Engineer: The target is a YCII-related domain-containing protein from Actinomycetes: MFAVELAFAPAPERLAARPAHRETLARLHADGHLAAAGPWADDTGALLLFTVDRARLDEILHEDPYYYRTPGVAVRSVREWTPVVGPAPISPAPPPGAGVPSPPTPR

The starting binder is a nanobody, numbered sequentially rather than by an antibody scheme: QVQLQESGGGLVQAGGSLRLSCAASGNISSDTLLGWYRQAPGKEREFVAGILGGVTFYADSVKGRFTISRDNAKNTVYLQMNSLKPEDTAVYYCAALPRGEPADYWGQGTQVTVSS

Computed backbone of the complex, before any changes:
């Protein structure tokens, strides 16, 4: 999995772009490419958890204008991680006997 | 909860004008973007104009032709659309996009058709 962390600066362009970005996230989630996404409680950034390989992740991050072409959004980090417990699987091959974490906070 | 209701759409000749209105019910924070989006057939919804904390901003395709304004007393947002072109033909949606909330709020949409 890849954890993508965003940082937000005050820019109305970020809010204006948010609906299209959230529609893209909903499609990625339905397709099993995104496990969870949402802003921090103080709205200073967001965390996104992708279930794709790095090549597909790089395509996703460049296709959606939110990450690199939207004022007020910066990609703070992209890190691979291996969950020992995870959210409910929505991928084609769920792990045997996997625990189900609390539902993630939306967007 | 915010509820939004658009009015003022219709058919107009190219070069003409329309004024859209969006009445908002409920409390709207100063951190909420109020704005207009549009969706033409076969296209994705796109940003048109917004107002946040008294600051207005516009998509490049409408700058100089469209003006957004707000009547705080009536809790109503207006879009004055001048010099309309056939490519402005779309369903226009009013939106309220609060900062720090998970939900965005949308009106039902109003059709704008610009004939050549």
């Amino acid at each position: 999995m890849f954890a993508v962390e965003l940082a937000f600066a005050p820019a109305p362009e970020r809010l204006a772009a948010r609906p299209a970005h959230r529609e893209t996230l909903a499609r990625l989630h339905a397709d099993g490419h995104l496990a969870a996404a949402g802003p921090w409680a103080d709205d200073t950034g967001a965390l996104l958890l992708f279930t794709v390989d790095r090549a597909r992740l790089d395509e996703i991050l460049h296709e959606d204008p939110y990450y690199y072409r939207t004022p007020g959004v910066a990609v703070r980090s992209v890190r691979e991680w291996t969950p020992v417990v995870g959210p409910a699987p929505i991928s084609p091959a769920p792990p045997p006997g996997a625990g189900v974490p609390s539902p993630p906070t939306p967007r | 909860q915010v509820q939004l209701q658009e009015s003022g759409g219709g058919l107009v000749q190219a070069g003409g004008s329309l004024r859209l209105s969006c009445a908002a019910s409920g409390n709207i924070s100063s951190d909420t973007l109020l704005g207009w989006y549009r969706q033409a057939p076969g296209k994705e919804r796109e940003f048109v104009a917004g107002i946040l904390g008294g600051v207005t901003f516009y998509a490049d395709s409408v700058k100089g032709r469209f003006t957004i304004s707000r009547d705080n007393a009536k809790n109503t947002v207006y879009l004055q659309m001048n010099s309309l072109k056939p490519e402005d033909t779309a369903v226009y949606y009013c939106a309220a996009l609060p900062r720090g909330e998970p939900a965005d709020y949308w009106g039902q949409g109003t059709q704008v058709t610009v004939s050549s």

Where does it sit?

Analyst: On a mostly helical patch. The binder's L33, Y37, F47, L52, F57, L97 and W106 cover the target's nonpolar P12, L15, A16 and P19, while CDR3 meets its charged R18, R22 and D43. Every structure and outcome here is a computed prediction, untested by experiment.

Engineer: Take L33T/R99K/E101L/D104N. L33 in CDR1 rests on target L15 and A16. In CDR3, R99 pairs with target D43, while E101 grazes target R18 and R22 and D104 forms salt bridges with both.

Analyst: The modelled interface deteriorates, so the start remains our reference, the design to beat. No reliable pose emerges. Neutralising D104 may hurt, but the mutations can't be separated.

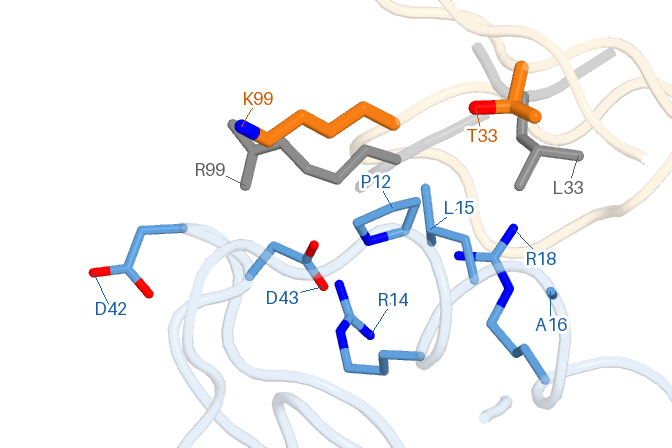
R99K and L33T overlaid on the reference pose near target L15, A16 and D43, with old side chains gray, new ones orange and target residues blue. In every panel, a dashed line is a polar contact in that particular model; only those that persist from model to model count as bonds in the text.

Engineer: And D31T/P98H/R99K/D104W? Besides those salt-bridging residues, it changes CDR1's D31, which brushes target L15, and CDR3's P98, whose backbone hydrogen-bonds to target R18.

Analyst: A predicted loss, with placement uncertain. Tryptophan lacks aspartate's charge, and removing proline might loosen the loop.

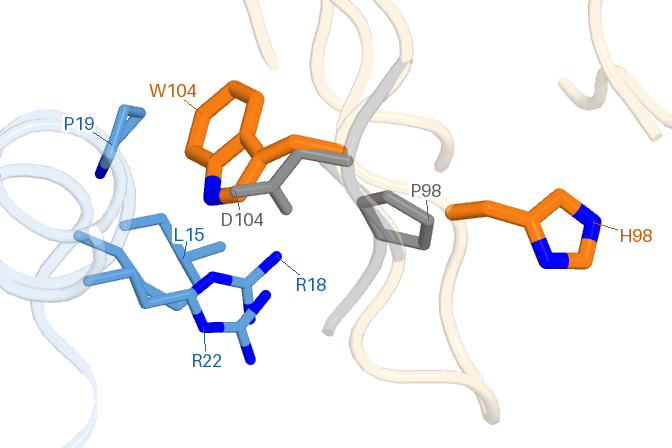
D104W and P98H overlaid on the reference pose beside target R18, P19 and R22.

Engineer: What about L33A/L52I/R99T/P102G? L52 in CDR2 touches target P12, and the backbone of P102 in CDR3 hydrogen-bonds to target R22.

Analyst: The modelled interface deteriorates, leaving no trustworthy contacts. Less nonpolar surface and a floppier CDR3 could both contribute.

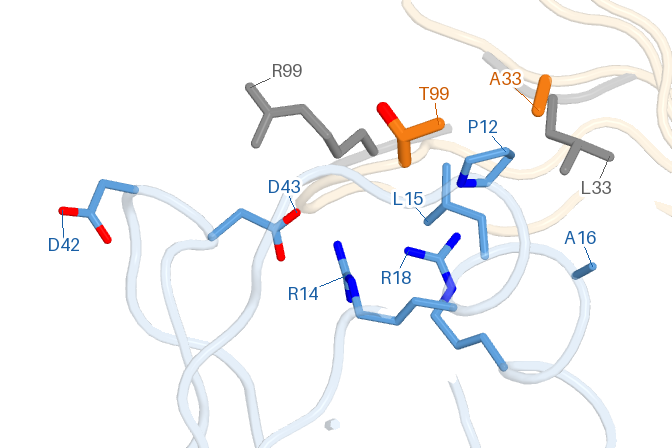
R99T and L33A overlaid on the reference pose near target L15, A16 and D43.

Engineer: G100R? This CDR3 glycine only skims target R18 and D43.

Analyst: A predicted gain, making this the reference. R100 hydrogen-bonds to the backbone of target D42, and the binder's R99 gains a backbone hydrogen bond to target R18. Arginine's reach and positive charge probably suit this acidic stretch.

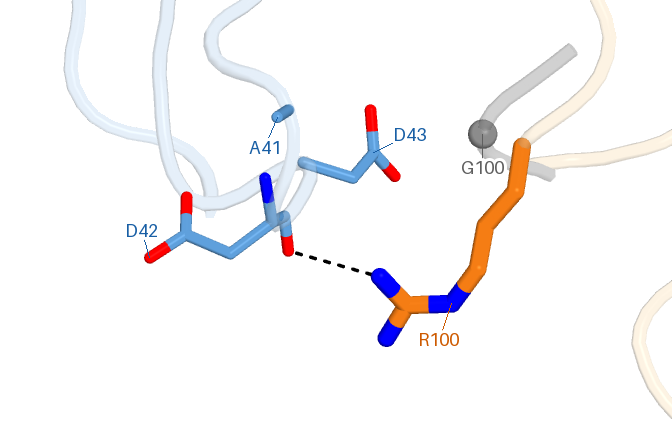
G100R beside target A41, D42 and D43.

Engineer: How does F57Y/L97F/E101A/D104E fare? F57 in CDR2 covers target P12 and A16, and L97 in CDR3 lies against target P19.

Analyst: The modelled interface deteriorates sharply, and the pose is unresolved. Position 104 keeps its charge, so the larger side chains may simply fit badly.

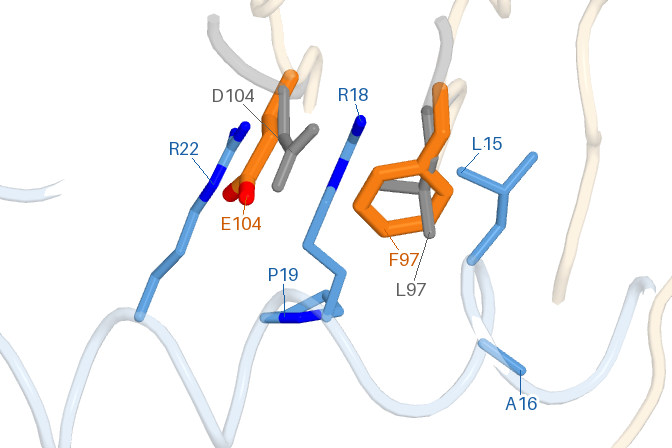
D104E and L97F overlaid on the reference pose near target R18, P19 and R22.

Engineer: Consider L97W/R100H/P102A/D104F, all in CDR3. R100 holds the backbone of target D42, and P102 now also touches target R107.

Analyst: A large predicted loss, without a dependable pose. Removing R100 and D104 plausibly sacrifices polar contacts, while the aromatic rings may crowd the helix.

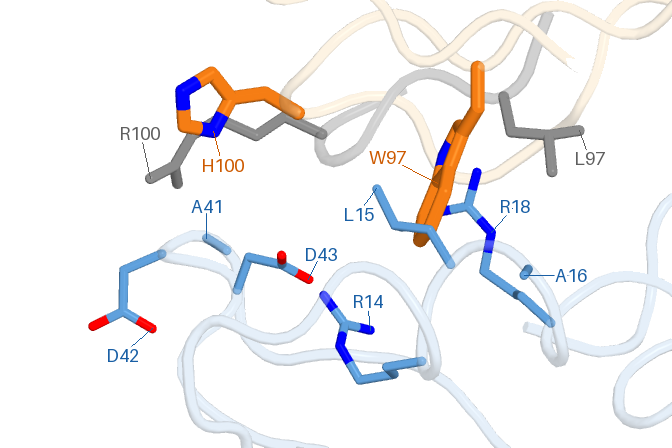
L97W and R100H overlaid on the reference pose near target L15, R18 and D42.

Engineer: And L52F/F57I/R99I/D104V? Both CDR2 residues touch target P12. R99 now contacts target L15, R18 and D43, close to the like-charged target R14.

Analyst: The predicted loss is large, and the binder can't be placed with confidence. Swapping salt-bridging residues for nonpolar ones is a possible cause.

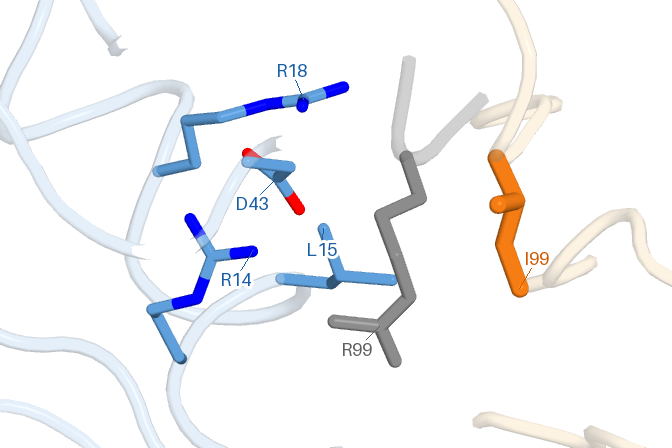
R99I overlaid on the reference pose among target R14, L15, R18 and D43.

Engineer: What of L52I/V55G/R99T/P102G? V55 in CDR2 has no consistent contact; the others reach target residues including P12, D43 and R22.

Analyst: The modelled interface deteriorates, with no clear pose. Threonine can't form arginine's salt bridge, and glycine may make CDR3 too flexible.

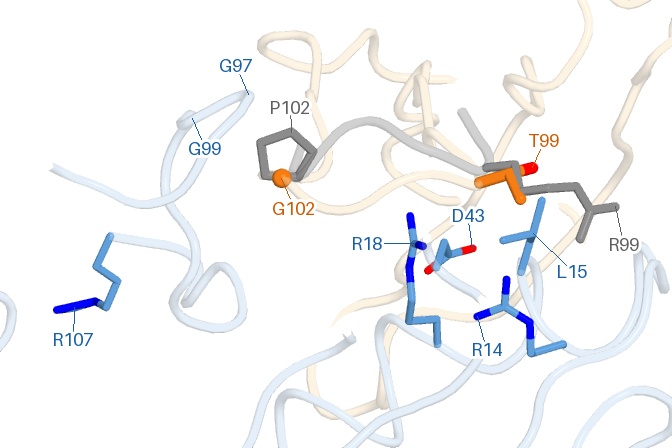
R99T and P102G with target R18, D43 and R107.

Engineer: R99A alone, then, trimming the side chain that pairs with target D43?

Analyst: A predicted loss. A99 still touches target L15, and binder L33 picks up target P12, but the D43 salt bridge and the backbone bond to target R18 vanish. Either could account for the cost in this reference.

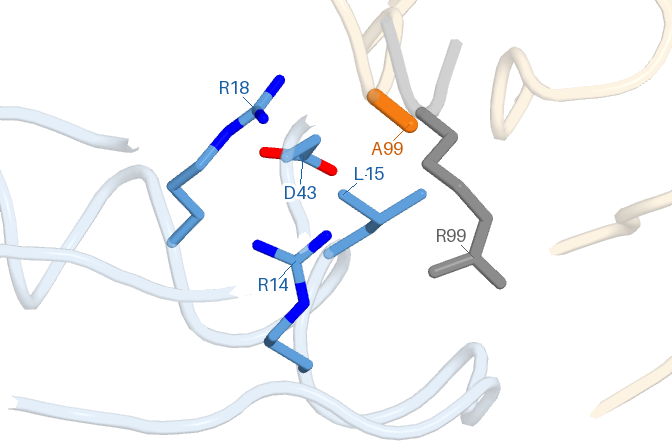
R99A among target R14, L15, R18 and D43.

Engineer: And R99K, which keeps a positive charge facing target D43?

Analyst: The modelled interface deteriorates here too. K99 keeps the backbone bond to target R18 and touches D43, but loses the salt bridge and the contact with target L15. Charge alone apparently doesn't reproduce arginine's fit.

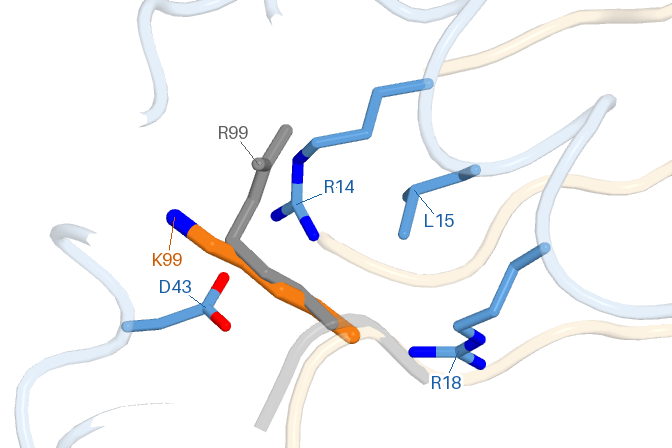
R99K among target R14, L15, R18 and D43.

Engineer: How about L33V/L52F/F57Y/R99Y? The first three positions cover target P12, L15 and A16, and R99 pairs with target D43.

Analyst: A large predicted loss, with no credible pose. Added aromatic bulk may not suit such a compact patch, though no mutation is isolated.

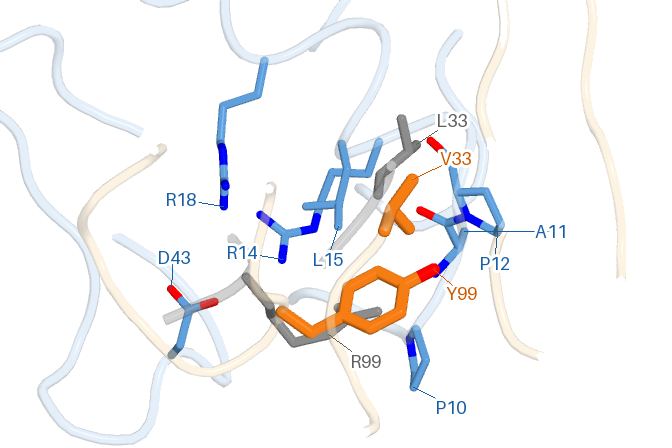
R99Y and L33V near target P12, L15 and D43.

Engineer: L97I? That leucine leans on target P19.

Analyst: The modelled interface improves, and L97I joins G100R in the reference. I97 touches target L15 as well as P19, although binder D104 loses its salt bridge to target R22. Branching nearer the backbone seems to fit this helix face better.

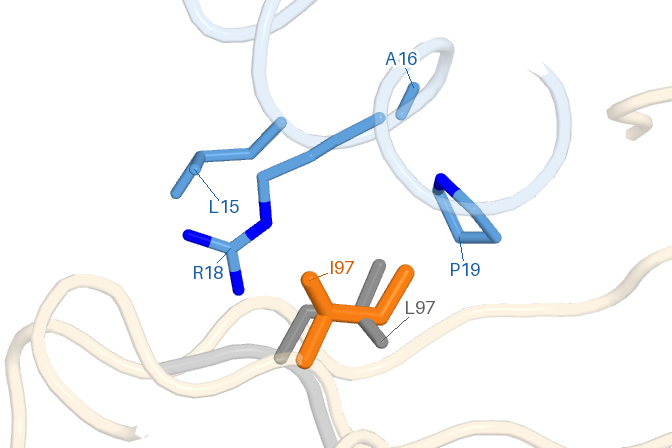
L97I beside target L15, A16, R18 and P19.

Engineer: Take F57I/R99A/E101T/A103S. F57 covers target P12 and A16, and R99 pairs with target D43. E101 grazes target R18 and R22, while CDR3's A103 has no stable contact.

Analyst: A predicted gain, and all four carry forward. I57 touches target P12 and E13. A99 meets target L15 and this time keeps the backbone bond to target R18. T101 and S103 make only glancing contact, and binder Y37 gains contact with target P19. Since R99A alone is a predicted loss earlier, its companions or I97 presumably compensate, but none can take individual credit.

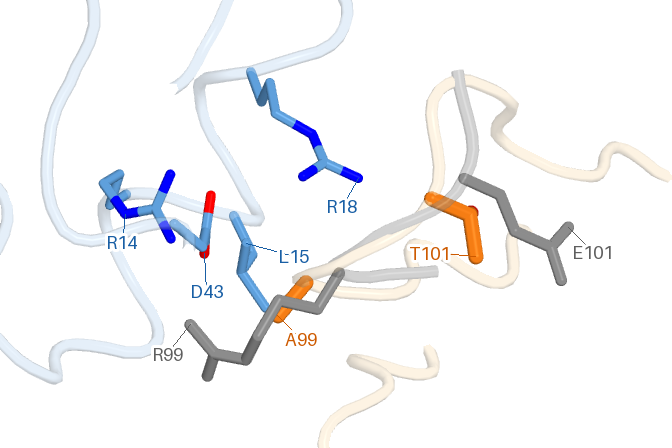
R99A and E101T near target L15, R18 and D43.

Engineer: L33I? That leucine sits against target L15 and A16.

Analyst: The modelled interface deteriorates sharply. I33 keeps both contacts and adds target P12, and binder E44 gains a salt bridge with target R27. The contacts don't explain this outcome.

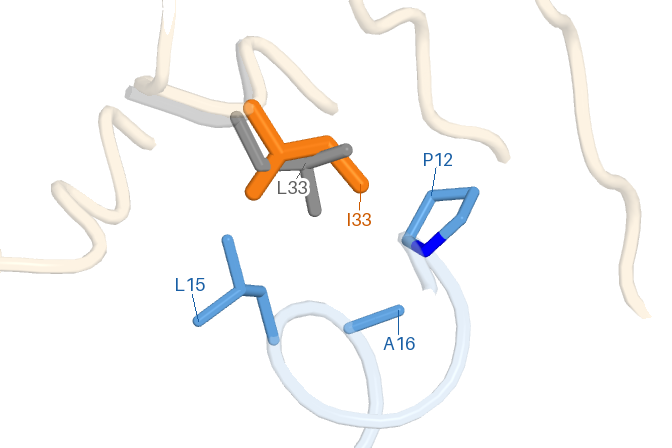
L33I beside target P12, L15 and A16.

Engineer: D104L? The aspartate now pairs only with target R18.

Analyst: A large predicted loss, and no reliable pose remains. Leucine is roughly similar in shape but uncharged, which suggests that the carboxylate facing R18 is an anchor.

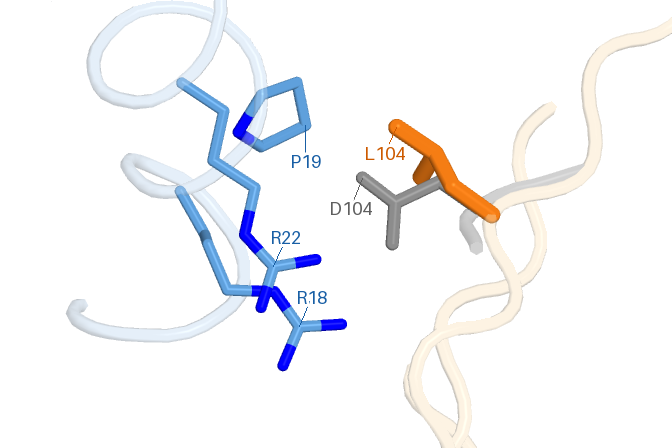
D104L overlaid on the reference pose beside target R18, P19 and R22.

Engineer: What about L33V/V55F/A99L/T101K? L33 and A99 both touch target L15, V55 brushes target P12, and T101 skims target R18 and R22.

Analyst: The modelled interface deteriorates greatly, with placement uncertain. Valine branches like isoleucine and may share its problem at 33, while lysine could repel the target's arginines.

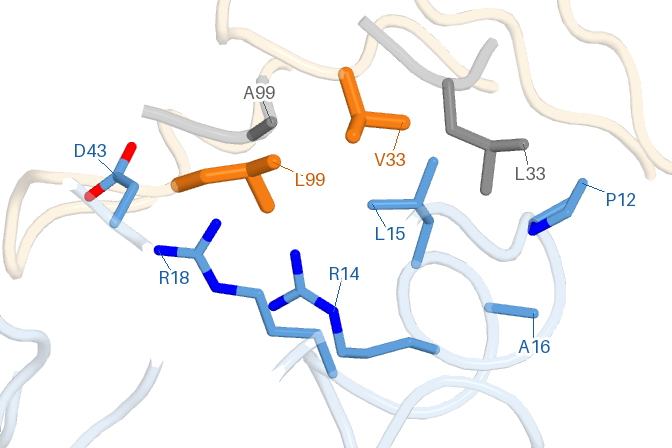
A99L and L33V near target L15, A16 and R18.

Engineer: And I57V/P98D/A99K/D104Y? I57 lies on target P12 and E13, and the other three all engage target R18.

Analyst: A large predicted loss, with no pose firm enough to read. Losing D104 might suffice, judging by D104L, though the others may contribute.

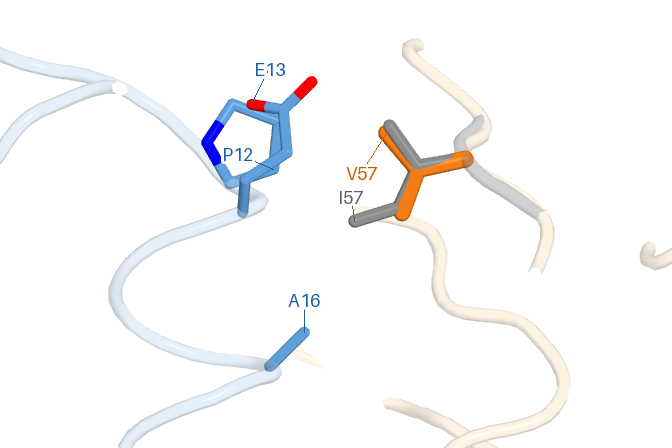
I57V overlaid on the reference pose beside target P12, E13 and A16.

Engineer: Which design comes out best overall?

Analyst: The one carrying F57I/L97I/R99A/G100R/E101T/A103S: QVQLQESGGGLVQAGGSLRLSCAASGNISSDTLLGWYRQAPGKEREFVAGILGGVTIYADSVKGRFTISRDNAKNTVYLQMNSLKPEDTAVYYCAAIPARTPSDYWGQGTQVTVSS

It represents a large predicted gain over the start, with moderate confidence in the modelled interface.

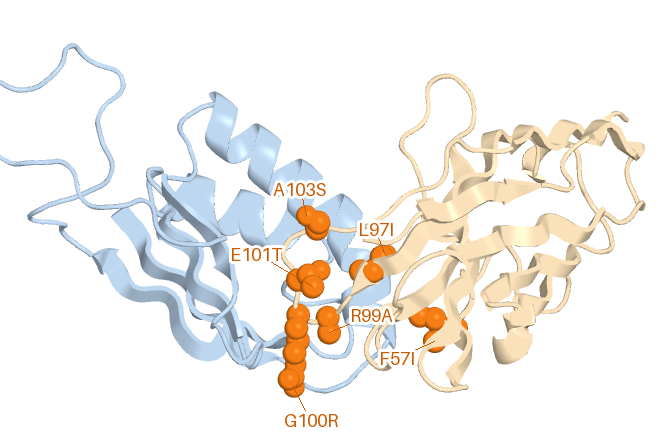
The whole final complex, with the target pale blue, the binder pale orange and side chains that differ from the start as orange spheres.

Engineer: So what does this target want from a binder?

Analyst: The predictions favor close nonpolar cover for target P12, L15, A16 and P19, supplied by the binder's aliphatic L33, L52, I57 and I97 and its framework aromatics Y37, F47 and W106. Y37 also hydrogen-bonds to the backbone of target A16. Shape matters by position: isoleucine is preferred at 97, leucine at 33.

For target R18, they favor aspartate at binder 104 and backbone hydrogen bonds from 98 and 99, with P102's backbone meeting target R22. Arginine at 100 suits the stretch around target D42, and framework R45 pairs with target E23. Alanine at 99 is favored only alongside other changes.

They argue against a nonpolar residue at 104 or isoleucine at 33. More tentatively, since the evidence comes from combined mutations, avoid aromatics at 52 or 97 and keep the CDR3 prolines.